# Minibinder variants against 7-carboxy-7-deazaguanine synthase

Target, a bacterial 7-carboxy-7-deazaguanine synthase: MIKINEIFYSLQGESVYAGLPCIFVRLTGCNLRCSWCDTEYSFYNGDYLTLNEIEKKIKSFPSKLVEFTGGEPMLGYEKIKPLIDSLLSEGYTILMETNGTISIKNLDKRVVKIVDYKTVSSGESGKFLLENLKFLDKKDQIKFVVSTKEDFEDLLLFYGSNRENIKCEMLISKVGNSELTHEEIAKMIIDSKINFRYQVQLHKIIWGDKSGV

Starting minibinder, 93 residues: MSEEELKAEYGGQVKELKKLRKKARAEHRKIIKNGRLDLVLKVFRGYRRGNRRVINRVKSKEGRKYLRRKASELSAKLVKDVKAMIKEYRAAQ

The site centered on a helical stretch of the target from Lys149 to Ser161, where acidic Glu150, Glu153 and Asp154 lay beside hydrophobic Leu157 and Phe158. The starting binder covered it with its second and third helices.

Nothing was tested at the bench, so all structures and binding outcomes here are computed predictions. Each trial was compared with the parent sequence, meaning the best design up to that point.

## Trial 1: L41W

Predicted affinity fell sharply with L41W, in the binder's second helix. Leu41 had rested against target residues Asp154, Leu157 and Phe158, whereas the tryptophan variant could not be placed reliably on the target. The indole was probably too large for this space, although there were no new contacts to confirm that.

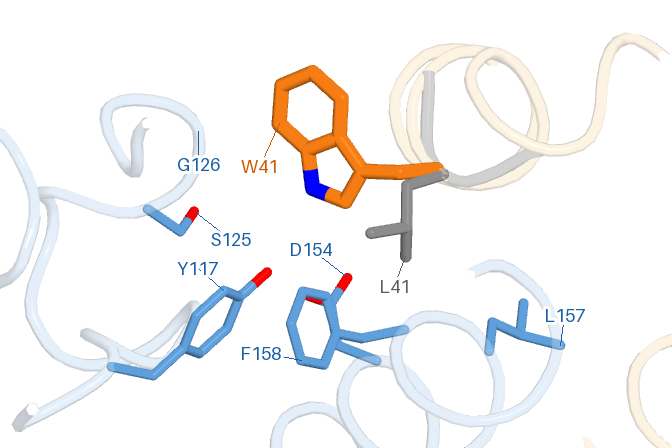
L41W overlaid on the parent's pose, with the old side chain in gray, the new one in orange, and target residues including Asp154, Leu157 and Phe158 in blue. Each close-up shows one of several predicted models, with close polar atoms joined by dashes; only those that persist from model to model count as bonds in the text.

## Trial 2: K83L

K83L, in the third helix, ranked far better and was carried forward. Lys83 had only grazed the target's Leu157 and Ser192, but leucine settled against both Leu156 and Leu157. Covering these nonpolar side chains with an uncharged partner likely outweighed the loss of a backbone hydrogen bond from binder Leu37 to target Ser161.

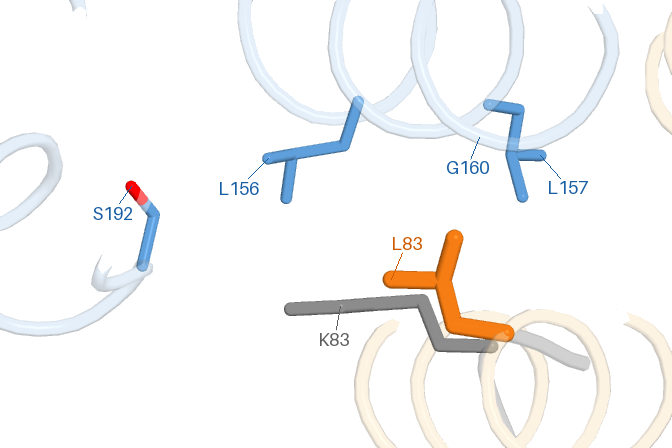
K83L beside target residues Leu156, Leu157, Gly160 and Ser192.

## Trial 3: V79L

The third-helix mutation V79L was computed to be unfavorable. Leucine met the same target residues as valine, Glu153 and Leu157, but binder residues Leu41, Phe44 and Leu83 each lost a packing partner. The longer side chain may have nudged these neighbors off the surface, a cost that a new salt bridge from binder Arg48 to target Glu153 did not appear to repay.

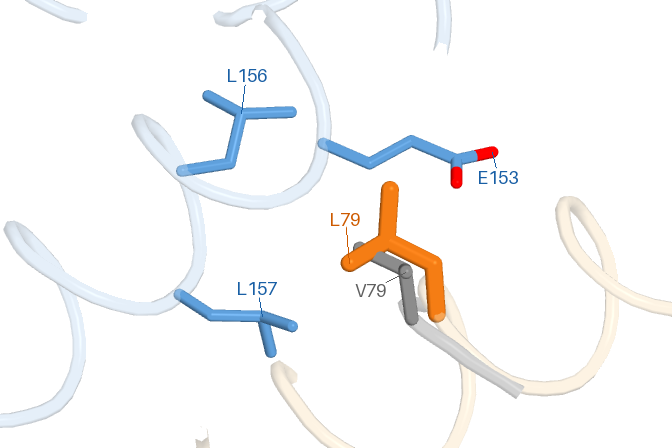
V79L with the target's Glu153, Leu156 and Leu157.

## Trial 4: L41Y

With L41Y, the design was expected to be a much weaker binder. Tyrosine hydrogen-bonded to target Ser125 and Asp154 and reached Gly126, but gave up leucine's contacts with Leu157 and Phe158. The binder also lost the Arg45 salt bridge to target Asp154 and the Ser72 hydrogen bond to target Lys149. The new polar contacts seemed a poor exchange.

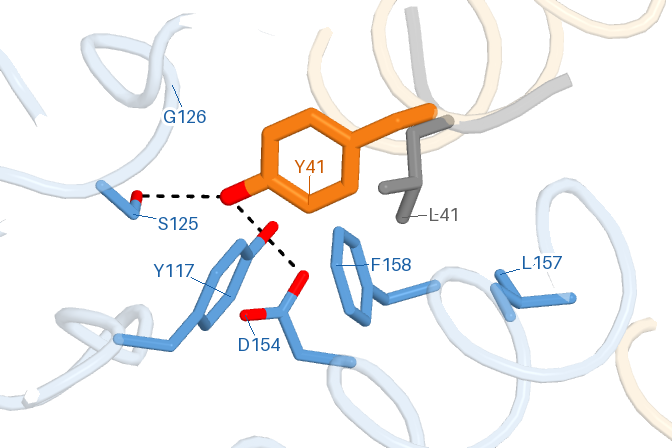
L41Y among target residues Ser125, Gly126, Asp154, Leu157 and Phe158.

## Trial 5: F44E

F44E, in the second helix, ranked far worse than the parent sequence. Phe44 had lain across target Glu153 and Leu157. The variant adopted a different pose, in which Glu44 formed a salt bridge with target Arg33 and a hydrogen bond with target Tyr44. Removing the ring and bringing a negative charge to an acidic patch plausibly made the original site unattractive.

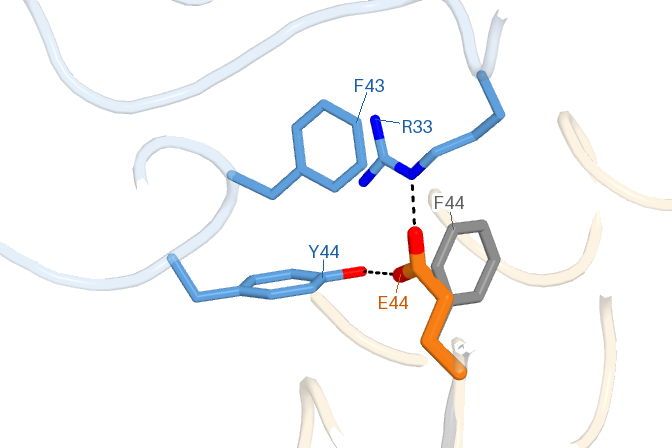
F44E near target Arg33, Phe43 and Tyr44, with the parent binder superimposed on the new pose.

## Trial 6: L41G

Removing the side chain through L41G caused a large drop in predicted affinity. Gly41 kept no lasting hold on the target, and polar interactions made by binder Arg45, Arg48 and Ser72 disappeared too. Glycine probably left a gap and may have loosened the helix. Together with the tryptophan and tyrosine results, this suggested a need for a medium-sized hydrophobic residue.

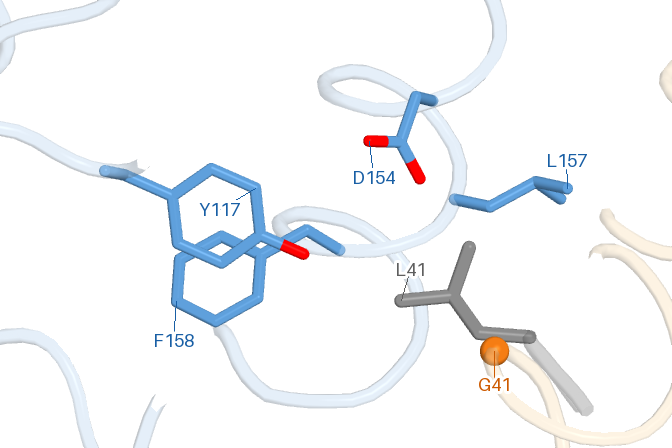
L41G facing target residues Tyr117, Asp154, Leu157 and Phe158.

## Trial 7: R48I+R90N

Predicted affinity rose with R48I+R90N, and both mutations entered the parent sequence. In the second helix, Ile48 still leaned on target Glu150, without arginine's hydrogen bond to that residue's backbone or its salt bridge to Asp154. In the third, Asn90 made no persistent contact. Arg90 had bonded to the target backbone at Gly160 and Ser161 and paired with Glu164, while sitting near the like-charged Arg163.

Elsewhere, binder Phe44 gained contact with target Asp154, and binder Arg45 a hydrogen bond to target Tyr117. Closer seating of the second helix or relief of charge repulsion could have helped, but neither mutation was tried alone.

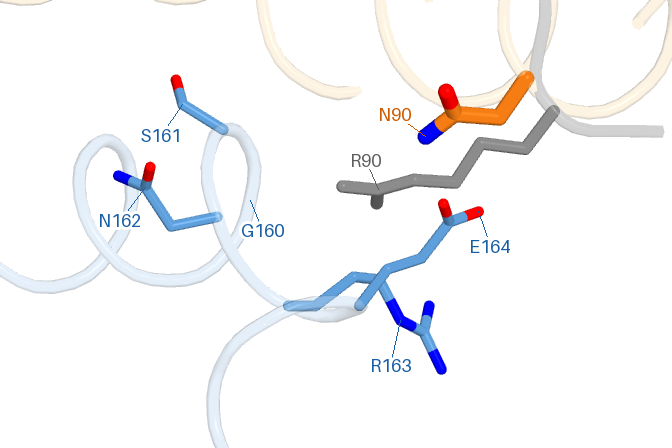
R90N alongside the target segment from Gly160 to Glu164.

## Trial 8: L37Y+V82F

The pair L37Y+V82F was computed to be strongly unfavorable. Tyr37, in the second helix, pressed against target Ser161, which leucine had only brushed. Phe82, in the third, retained valine's contact with target Leu157. However, binder Leu83 and Ile86 came away from target Leu157 and Gly160, respectively. Despite some new contacts elsewhere, the added bulk may have displaced the third helix, though the two mutations' effects could not be separated.

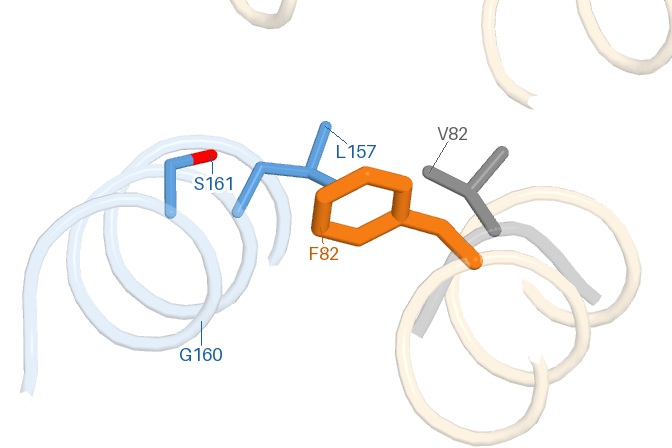
V82F next to target residues Leu157, Gly160 and Ser161.

## Trial 9: I86D

I86D, late in the third helix, ranked worse. Isoleucine had covered target Gly160, while aspartate made only glancing contact with Gly160 and Ser161. A glycine leaves an open patch on a helix surface, and a short, charged side chain was presumably less suited to filling it than a hydrophobic one.

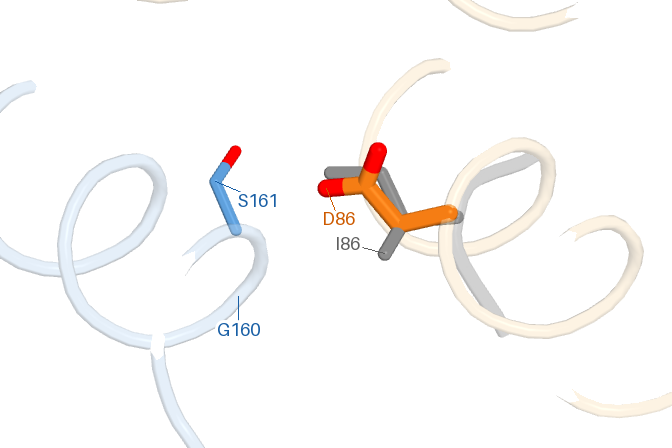
I86D opposite the target's Gly160 and Ser161.

## Trial 10: F44V

Predicted affinity fell steeply with F44V. The phenyl ring had spanned target Glu153, Asp154 and Leu157, of which valine reached only Leu157. Binder Leu41 also lost touch with target Asp154, while binder Arg52 gained a salt bridge to target Glu150. Since valine is also nonpolar, the ring's size and shape seemed to matter along with its hydrophobicity.

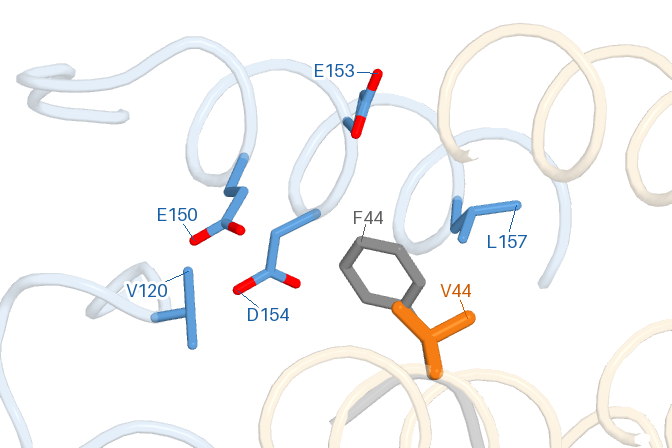
F44V with target residues including Glu153, Asp154 and Leu157.

## Trial 11: S72Q

S72Q, in the third helix, left predicted affinity essentially unchanged and was not kept. Serine's hydrogen bond to target Lys149 gave way to glutamine packing against the same residue, and binder Arg68 formed a salt bridge with target Glu179. These peripheral interactions may have balanced out or simply contributed little.

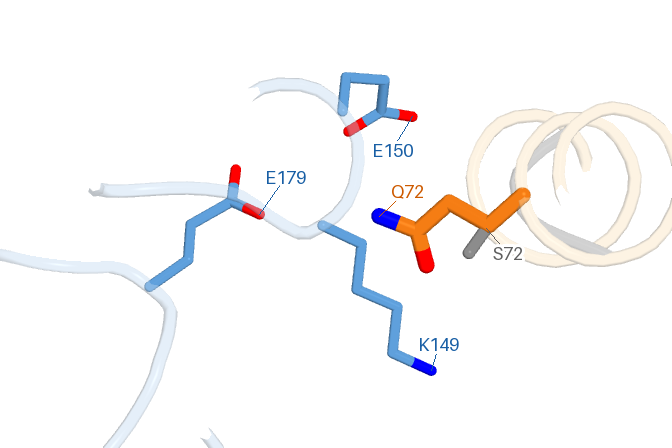
S72Q near target residues Lys149, Glu150 and Glu179.

## Trial 12: R45H

The R45H variant was expected to be a stronger binder and became the parent sequence. From the second helix, Arg45 had hydrogen-bonded to target Tyr117 and touched Ser125. Histidine preserved both interactions, adding a hydrogen bond to target Asp154 and contact with Val120.

Nearby, binder Val40, Leu41 and Ile48 picked up target Ser161, Tyr117 and Val120, respectively, although Leu41 lost target Asp154. The compact imidazole likely let the helix fit more closely while still satisfying polar partners.

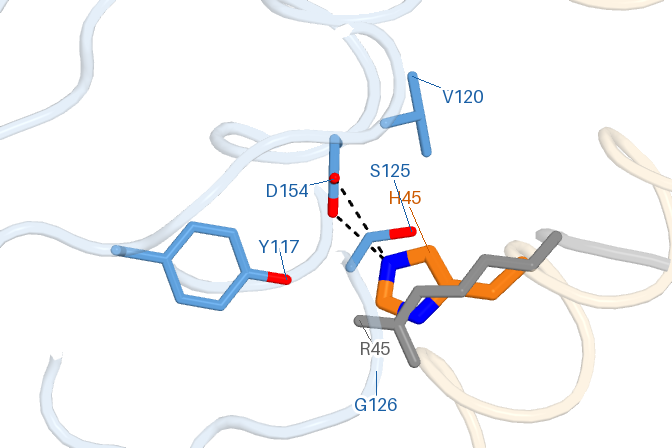
R45H surrounded by target Tyr117, Val120, Ser125 and Asp154.

## Trial 13: I48V+V79W

I48V+V79W ranked far worse. In the parent sequence, Ile48 had contacted target Val120 and Glu150, and Val79 had sat against target Glu153 and Leu157. The variant yielded no dependable pose, so its contacts could not explain the result. Crowding by tryptophan would agree with the V79L trial, but shortening residue 48 may also have contributed.

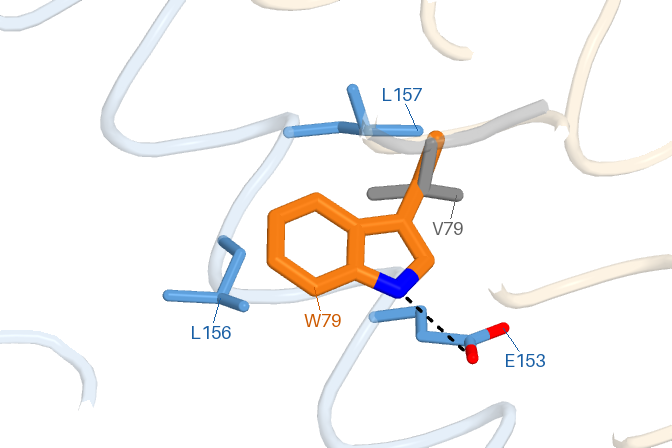
V79W with target residues Glu153, Leu156 and Leu157.

## Trial 14: L83F

L83F lowered predicted affinity. Phenylalanine lay against target Gly160 instead of Leu156 and Leu157, and binder Val40 also lost its contact with target Leu157. The rigid ring apparently could not fit where leucine had, suggesting that the earlier gain at this position depended on shape as well as nonpolar character.

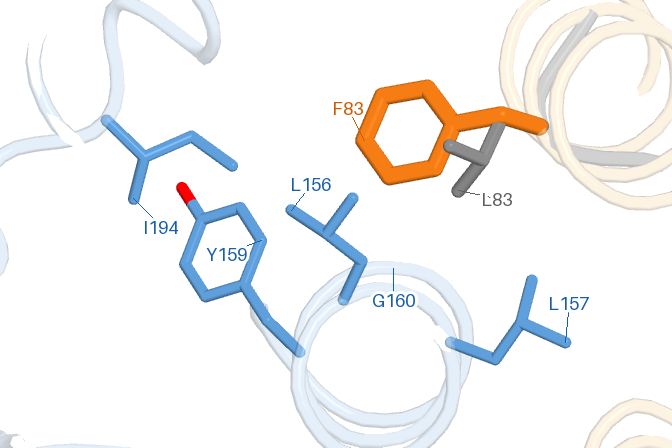
L83F beside target residues including Leu156, Leu157 and Gly160.

## Trial 15: S75N

S75N, in the third helix, ranked about level with the parent sequence, which was retained. The side chain's hydrogen bond moved from target Glu153 to Glu150, while binder Ile48, Ala76 and Leu83 each lost an interaction. The acidic patch seemed to accept either small hydrogen-bond donor, though the contacts did not explain why the other losses cost so little.

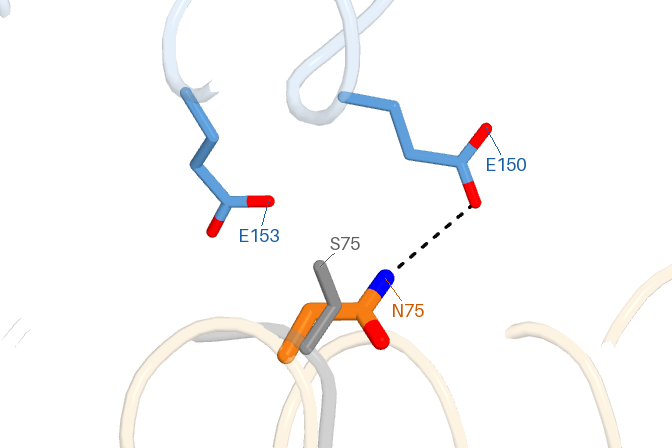
S75N with the target's Glu150 and Glu153.

## R45H+R48I+K83L+R90N

The best design overall carried R45H+R48I+K83L+R90N. It ranked far better than the start, and its interface was predicted with confidence.

Final sequence: MSEEELKAEYGGQVKELKKLRKKARAEHRKIIKNGRLDLVLKVFHGYIRGNRRVINRVKSKEGRKYLRRKASELSAKLVKDVLAMIKEYNAAQ

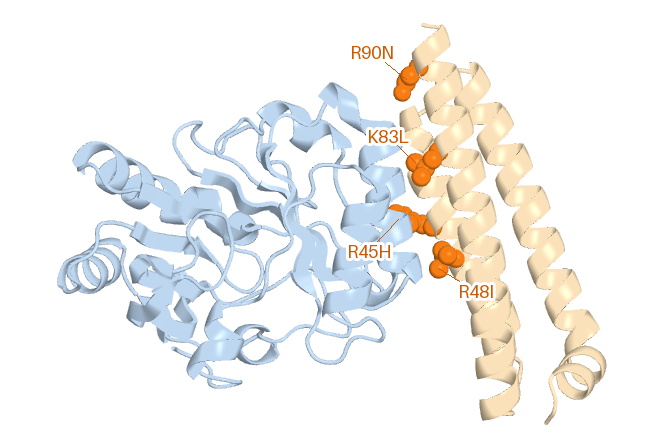
The final complex, with the target in pale blue, the binder in pale orange and the side chains changed from the start as orange spheres.

The predictions favored a closely fitted hydrophobic surface around target Leu157, formed by binder Val40, Leu41, Phe44, Val79, Val82 and Leu83. Among the residues compared, they preferred leucine at binder positions 41 and 83, a broad aromatic ring at 44, a small valine at 79, and isoleucine at 86 over target Gly160.

At the polar border, they favored binder His45, which linked target Tyr117 and Asp154. Binder Ile48 and Asn90 were preferred to arginines as a pair, while positions 72 and 75 each tolerated another neutral polar residue.

The changes to avoid, by these predictions, were extra bulk at binder positions 41, 79 and 83, aromatic residues at 37 and 82 together, smaller side chains at 41 and 44, and the charged residues Glu44, Lys83 and Asp86. New hydrogen bonds or salt bridges generally did not appear to compensate for disturbed hydrophobic packing at the center of the site.